# Mutating a minibinder against a DUF2470 domain-containing protein

The target is a DUF2470 domain-containing protein from Entotheonella.

Target sequence: MTDNRFDPETERYMVDYMNQNHSASVYWYARTYGDLWDAENASMLSIDKEGMELNVEMPDGERQIRIVFDHVLEDDDDAQSTLIEMSMKAREIIMNRAEQRRQEAG

Starting binder sequence: SREKLDRLEAMPHAWKEVEEFMNENPNGDGDIEETVKKFDEELRRKGFSERVRRIASRLLRRLLKFYKRLKSQ

The two are predicted to dock like this:
């Protein structure tokens, strides 16, 4: 029997915290993990132990996508660590891609 | 509950400390577990809670493994 939800208070806190304080990270998630490199903006809609739902603003309209974590989250601590880890990894992916494109253009 | 909210508030602190550490140590070549141990000891000296230290150390270990894997590719 699998219950992949967080309690509502915990989920709301994490979603609100990410949207209010780390909206750039959520945008990066959509571009990198979601492979939506032309995304113009993104926000987190929900999170559970297997993944998160994002609203993504694309040039042709909005769409909702799901980002699946690389493991089932164990608890609140793991959720926090995982979201931070993904933000830092996404930043690295974006920076490496930008550097590679600059070297290719030059 | 208040106790749950207090646990969740560890996230901002862990995020800041790991980010600062990574910015100050961009080319860490050392042993991962030794690095994490020294990082944890520094957080203890700064007075961070066991929860903040656990979250931050778990995060740092996973980041260091990730970057090591990237360099090997």
């Amino acid at each position: 029997m699998t219950d992949n939800r967080f309690d509502p208070e915990t989920e709301r806190y994490m979603v609100d915290y990410m949207n209010q304080n780390h909206s750039a990270s959520v945008y990066w998630y959509a571009r990198t993990y979601g492979d939506l490199w032309d995304a113009e903006n993104a926000s987190m809609l929900s999170i559970d132990k297997e993944g998160m739902e994002l609203n993504v603003e694309m040039p042709d309209g909005e769409r909702q996508i799901r980002i699946v974590f690389d493991h089932v989250l164990e608890d609140d601590d793991d959720a926090q660590s995982t979201l931070i880890e993904m933000s830092m990894k996404a930043r690295e992916i974006i920076m490496n891609r930008a550097e590679q494109r600059r070297q290719e253009a030059g | 509950s208040r106790e749950k909210l207090d646990r969740l508030e560890a996230m901002p602190h862990a995020w800041k400390e790991v980010e600062e550490f990574m910015n100050e140590n961009p080319n860490g070549d050392g042993d991962i577990e030794e690095t994490v141990k020294k990082f944890d000891e520094e957080l203890r000296r700064k007075g961070f809670s066991e929860r903040v230290r656990r979250i931050a150390s778990r995060l740092l270990r996973r980041l260091l493994k990730f970057y090591k894997r990237l360099k090997s590719q």

Every structure here, and every verdict on whether binding rises, falls or holds, is computed rather than measured.

## Trial 1: K to D at position 16, R to K at position 62

The binder's K16, in helix 1, makes no lasting contact, while its R62, in helix 3, forms salt bridges with target D78 and E85. Do these mutations reduce the predicted hold on the target?

Yes, sharply. The variant cannot be placed reliably on the target. Added negative charge and a shorter basic side chain may suit this acidic surface poorly, but their effects cannot be separated. The starting binder remains the working design.

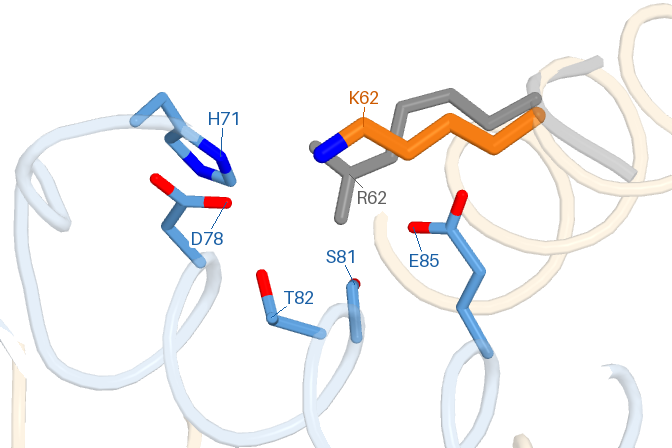
R to K at position 62, overlaid on the earlier pose near target D78 and E85, with the old side chain gray, the new one orange and target residues blue. In every panel, a dashed line is a polar contact in that particular model; the text goes by what most predictions agree on, which may be fewer bonds.

## Trial 2: R to Y at position 7, P to L at position 12, L to R at position 63

In binder helix 1, R7 pairs with target D76 and P12 rests on target Y17. In helix 3, L63 lies against target E85 and M88. If these mutations were made, would predicted binding suffer?

Yes, it would suffer badly, with no dependable binding arrangement. Tyrosine cannot replace a salt bridge, and arginine may fit poorly beside target M88.

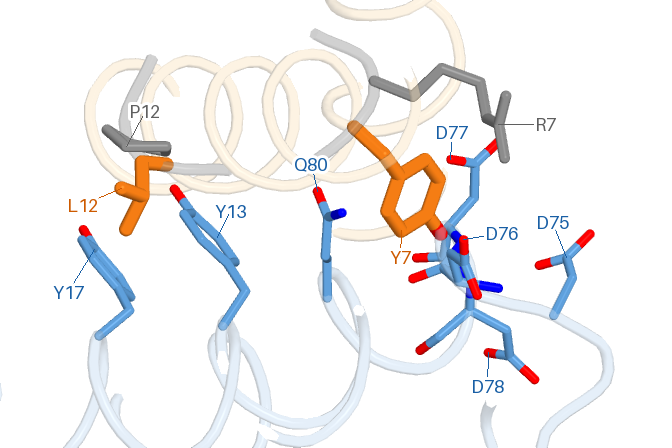
R to Y at position 7 and P to L at position 12, overlaid on the earlier pose near target D76 and Y17.

## Trial 3: K to D at position 16, N to M at position 23

Both sites lie in binder helix 1, where K16 has no regular partner and N23 only grazes target R91. Would this pair strengthen the modelled grip?

No, it weakens greatly, and the binder's placement becomes uncertain. The original contacts are too sparse to explain why.

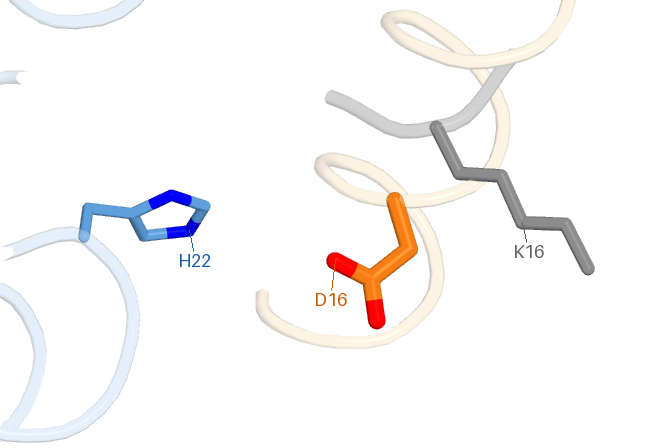
K to D at position 16, with target H22.

## Trial 4: L to K at position 8, P to A at position 12, E to L at position 19

Along binder helix 1, L8 meets target T10 and Y13, and P12 meets target Y17. Binder E19 touches target M88 and pairs with target R91. Is the hold predicted to loosen?

Yes, considerably, and no convincing complex emerges. Putting a charge against an aromatic ring while removing a salt bridge plausibly undermines this helix's attachment.

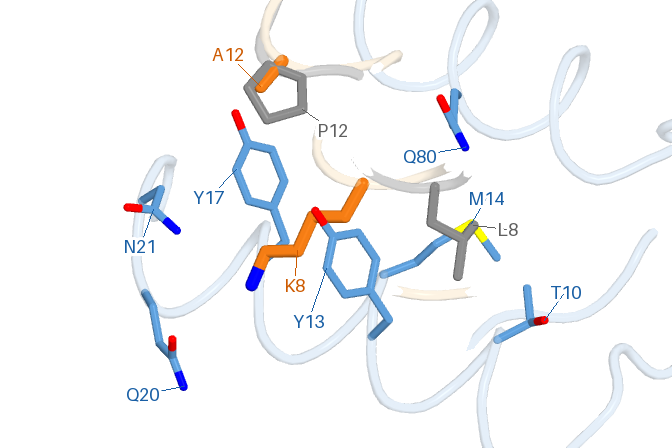
L to K at position 8 and P to A at position 12, overlaid on the earlier pose near target T10, Y13 and Y17.

## Trial 5: K to L at position 4, R to S at position 7, R to I at position 51

The binder's K4 and R7 in helix 1 and R51 in helix 3 form salt bridges with target D7, D76 and D77, respectively. Would computed binding suffer without them?

Yes, severely, leaving no trustworthy pose. None of the replacements is charged, so lost attraction to the target's aspartates is a likely cause.

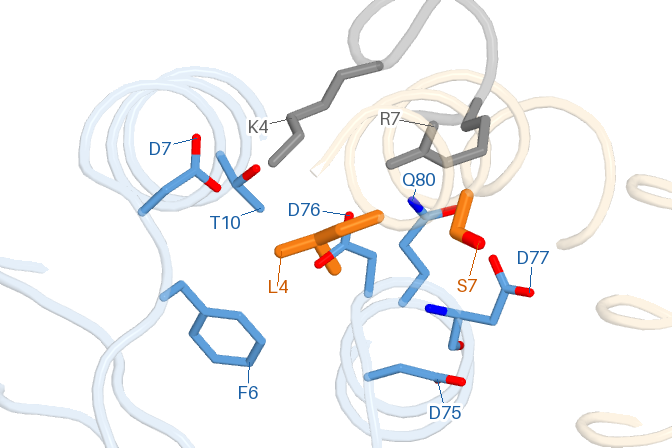
K to L at position 4 and R to S at position 7, overlaid on the earlier pose near target D7 and D76.

## Trial 6: W to Y at position 15, K to D at position 16

In binder helix 1, W15 nestles among target Y17, M18, H22, I84 and S87, while K16 stays unengaged. Would these mutations tighten the predicted grip?

No, it becomes far weaker, and the model cannot settle on a pose. A smaller ring may fill this site less well in the starting arrangement, though aspartate 16 is also common to trials 1 and 3.

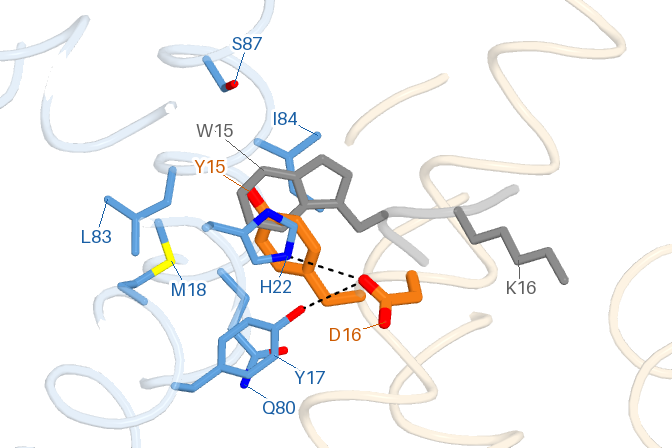
W to Y at position 15 and K to D at position 16, near target Y17, M18, H22 and I84.

## Trial 7: N to M at position 23, L to I at position 59, F to R at position 66

The binder's N23, in helix 1, brushes target R91. In helix 3, L59 lies against target I84 and E85, and F66 against target K89. Do these mutations reduce the modelled hold?

No, it becomes firmer, and all three enter the working design. The binder shifts, with M23 resting on target R91 and I59 on target S81 and I84. Binder R66 forms salt bridges with target D70 and E85 and a hydrogen bond with target H71, although the like-charged target K89 is close.

Elsewhere, binder K4 switches from target D7 to E9, and binder R7 from target D76 to D77. Better charge pairing probably helps, but no mutation can take sole credit.

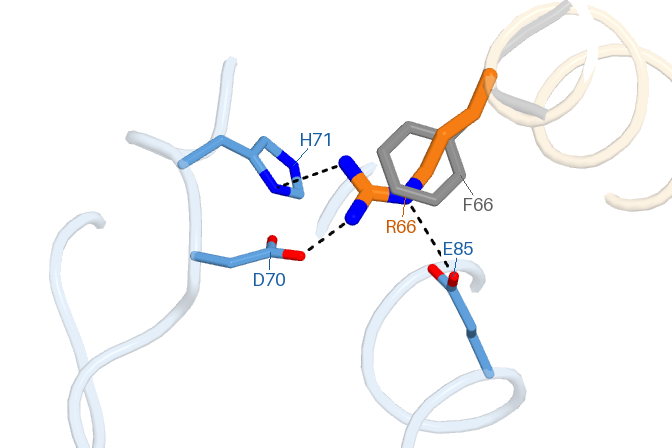
F to R at position 66, with the old binder overlaid on the new pose near target D70, H71 and E85.

## Trial 8: R to K at position 66, Y to L at position 67

In binder helix 3, R66 engages target D70, H71 and E85, and Y67 leans on target E85. If both were replaced, would binding be expected to suffer?

Yes, heavily, with no reliable placement. Lysine keeps the charge but may be unable to span the same partners as arginine's broad tip. Losing the tyrosine ring could also matter.

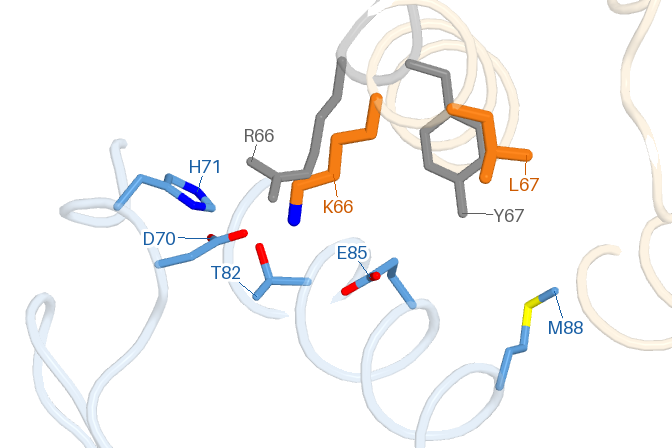
R to K at position 66 and Y to L at position 67, near target D70, H71 and E85.

## Trial 9: L to F at position 8, M to S at position 23, I to M at position 59

In binder helix 1, L8 touches target Y13 and M23 touches target R91. In helix 3, I59 meets target S81 and I84. Would these mutations strengthen the computed grip?

No, it weakens markedly. Binder F8 reaches target Y17 as well as Y13, but S23 has no lasting partner, and M59 keeps target I84 while losing S81. Binder L63 also trades target S81 for E85. The lost packing may outweigh the added aromatic contact.

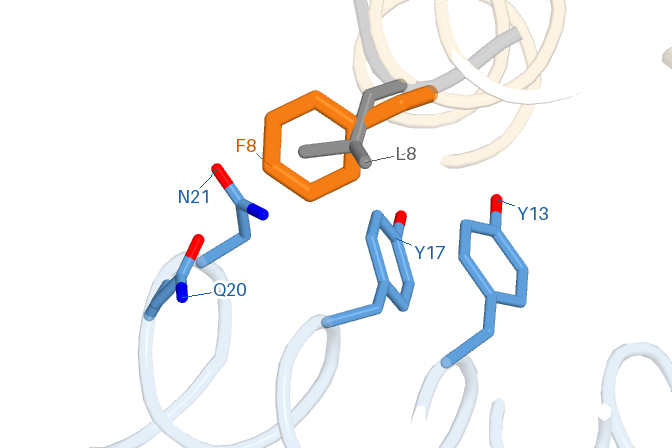
L to F at position 8, near target Y13 and Y17.

## Trial 10: E to G at position 19, M to E at position 23, Y to L at position 67

The binder's E19 and M23, in helix 1, both engage target R91, and E19 also touches target M88. Binder Y67, in helix 3, rests on target E85. Does the predicted hold slacken?

Yes, substantially, and the pose is unresolved. Glycine removes a salt bridge and tends to destabilize helices, which a new glutamate nearby may be unable to offset.

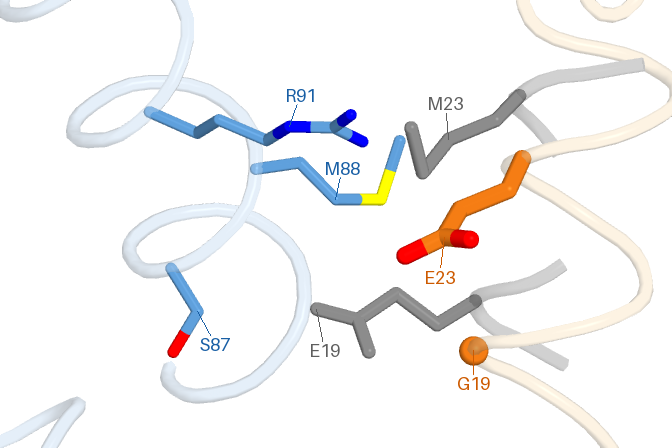
E to G at position 19 and M to E at position 23, near target M88 and R91.

## Trial 11: K to R at position 4, M to G at position 23, I to F at position 59

In binder helix 1, K4 pairs with target E9 and M23 meets target R91. In helix 3, I59 sits against target S81 and I84. With these mutations, would modelled binding suffer?

Yes, greatly, and no credible complex forms. Position 4 stays positive, so the likelier causes are lost packing at 23 and a bulky ring at 59.

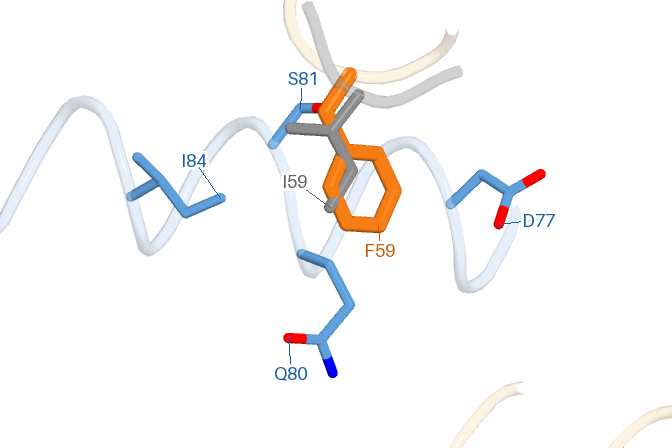
I to F at position 59, near target S81 and I84.

## Trial 12: K to E at position 4, L to F at position 63, Y to H at position 67

The binder's K4, in helix 1, forms a salt bridge with target E9. In helix 3, L63 touches target S81 and Y67 touches target E85. Would the expected grip strengthen?

No, it falls steeply, leaving the binder's position in doubt. Glutamate at 4 would probably repel target E9, and phenylalanine may crowd the interface.

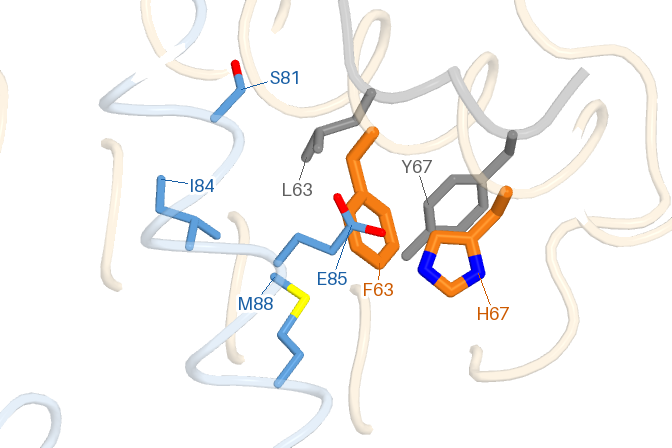
L to F at position 63 and Y to H at position 67, near target S81 and E85.

## Trial 13: I to Y at position 59, L to T at position 63

A turn apart in binder helix 3, I59 and L63 both contact target S81, and I59 also reaches target I84. Do these mutations lessen the computed hold?

Yes, by a wide margin, with no secure pose. Together with trials 9 and 11, this suggests that position 59 prefers a compact aliphatic side chain, although it never changes alone.

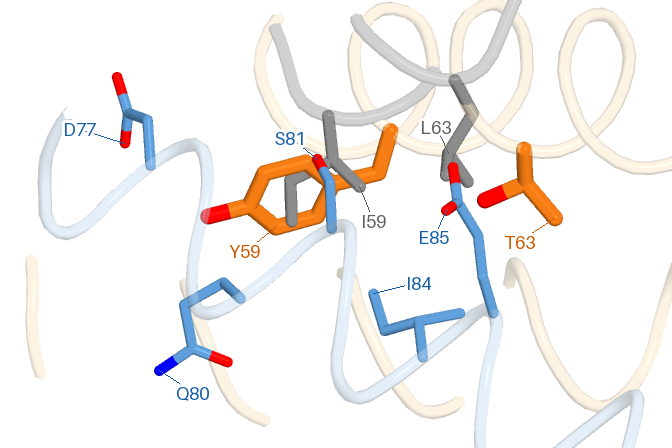
I to Y at position 59 and L to T at position 63, near target S81 and I84.

## Trial 14: W to Y at position 15, K to D at position 16

In helix 1 of the working design, W15 contacts target Y17, M18, H22, L83 and I84, while K16 has no stable partner. If the pair from trial 6 were introduced now, would predicted binding suffer?

No, it would improve greatly, and both mutations join the working design. Binder Y15 keeps tryptophan's neighbors and adds target Q80, while D16 hydrogen-bonds to target H22. Binder K4 and R7 regain target D7 and D76, and binder L8 reaches target E9. The K4 bridge to target E9 disappears, as do the contacts of binder E19 with target M88 and binder I59 with target I84.

Only the mutations from trial 7 distinguish this variant from that of trial 6. Their shift in pose may be what lets tyrosine and aspartate fit.

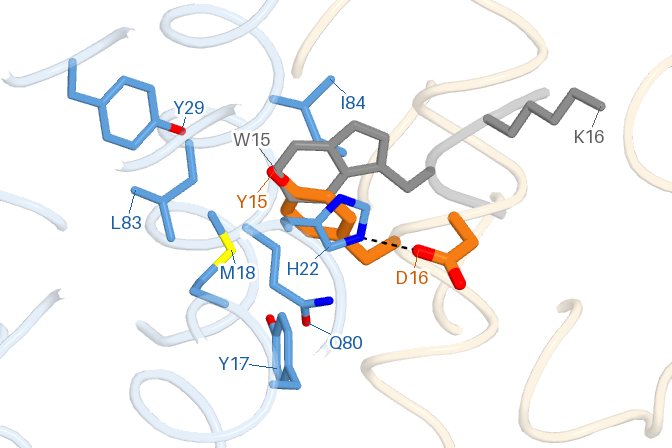
W to Y at position 15 and K to D at position 16, near target Y17, H22, Q80 and I84.

## Trial 15: E to R at position 9, R to K at position 62

The binder's E9, in helix 1, skims target Y13. Its R62, in helix 3, pairs with target E74 and D75 and lies against target D78 and S81. Would these mutations strengthen the modelled grip?

No, it weakens sharply. Binder R9 still only skims target Y13. Binder K62 keeps target E74 and D78 and touches D77, but loses D75 and S81. Binder K4 regains target E9, while M11 loses its backbone hydrogen bond with target Q80 and M23 parts from target M88. These modest changes do not clearly explain so large a drop.

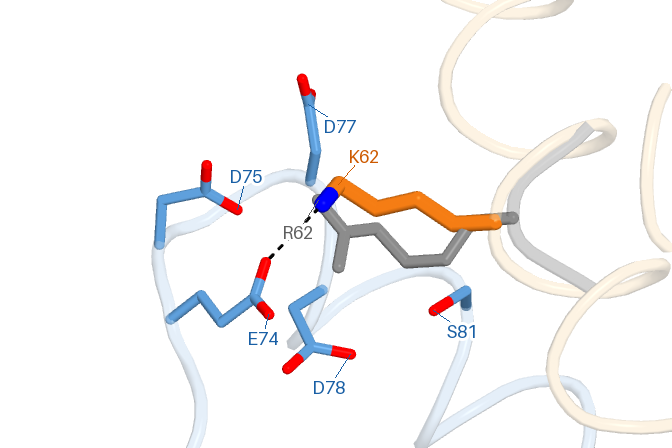
R to K at position 62, near target E74, D75 and D78.

## Trial 16: R to K at position 62, S to A at position 72

In binder helix 3, R62 bridges to target E74 and D75 and touches D78 and S81, while S72 makes no lasting contact. Is the predicted hold reduced?

No, it is essentially unaffected, and the working design stays as it is. Binder K62 pairs with target E74 and touches D77, D78 and S81, while A72 remains unengaged. Binder R58 adds packing against target D77, and M11 again loses its hydrogen bond with target Q80. Lysine thus seems tolerable at 62, which points to arginine 9 as the likelier problem in trial 15.

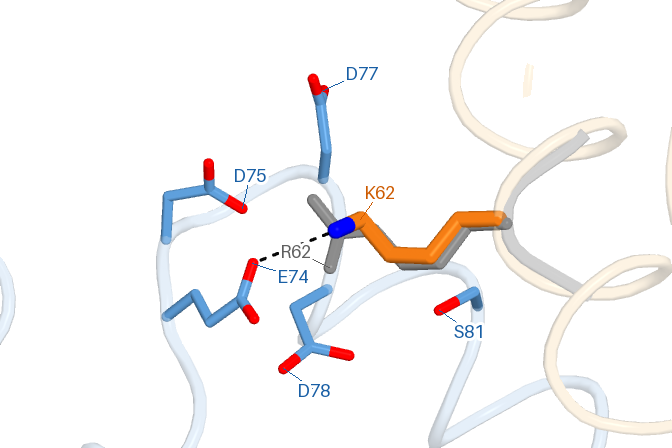
R to K at position 62, near target E74, D77, D78 and S81.

## The final design

The best design comes from trial 14 and is predicted to bind far better than the start, with a confidently modelled interface. It carries W to Y at position 15, K to D at 16, N to M at 23, L to I at 59 and F to R at 66.

Final binder sequence: SREKLDRLEAMPHAYDEVEEFMMENPNGDGDIEETVKKFDEELRRKGFSERVRRIASRILRRLLKRYKRLKSQ

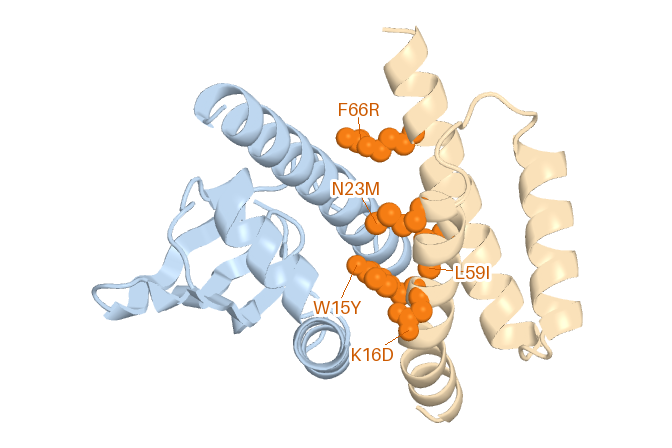
The whole final complex, with the target pale blue, the binder pale orange and the side chains that differ from the start as orange spheres.

## What this target wants from a binder

The predictions favor a largely nonpolar face on binder helix 1. L8, M11 and P12 cover the region around target Y13 and Y17, and Y15 sits among target Y17, M18, H22, L83 and I84. Binder V18 and E19 meet target I84, while M22 and M23 cover target M88. In helix 3, the branched aliphatic I59 and L63 suit the surface around target S81.

Around this core, they favor positive side chains facing target acids: binder K4 with target D7, R7 with D76, R58 with D77, R62 with E74 and D75, and R66 with D70 and E85. Lysine appears acceptable at 62 but doubtful at 66. Binder Y15 and D16, the latter hydrogen-bonded to target H22, are favored as a pair only alongside M23, I59 and R66.

The predictions discourage removing or reversing those positive charges, putting aromatic rings at binder positions 59 or 63, and placing glycine at 19 or 23. Because every trial combines mutations, these are inferences about combinations rather than rules for single residues.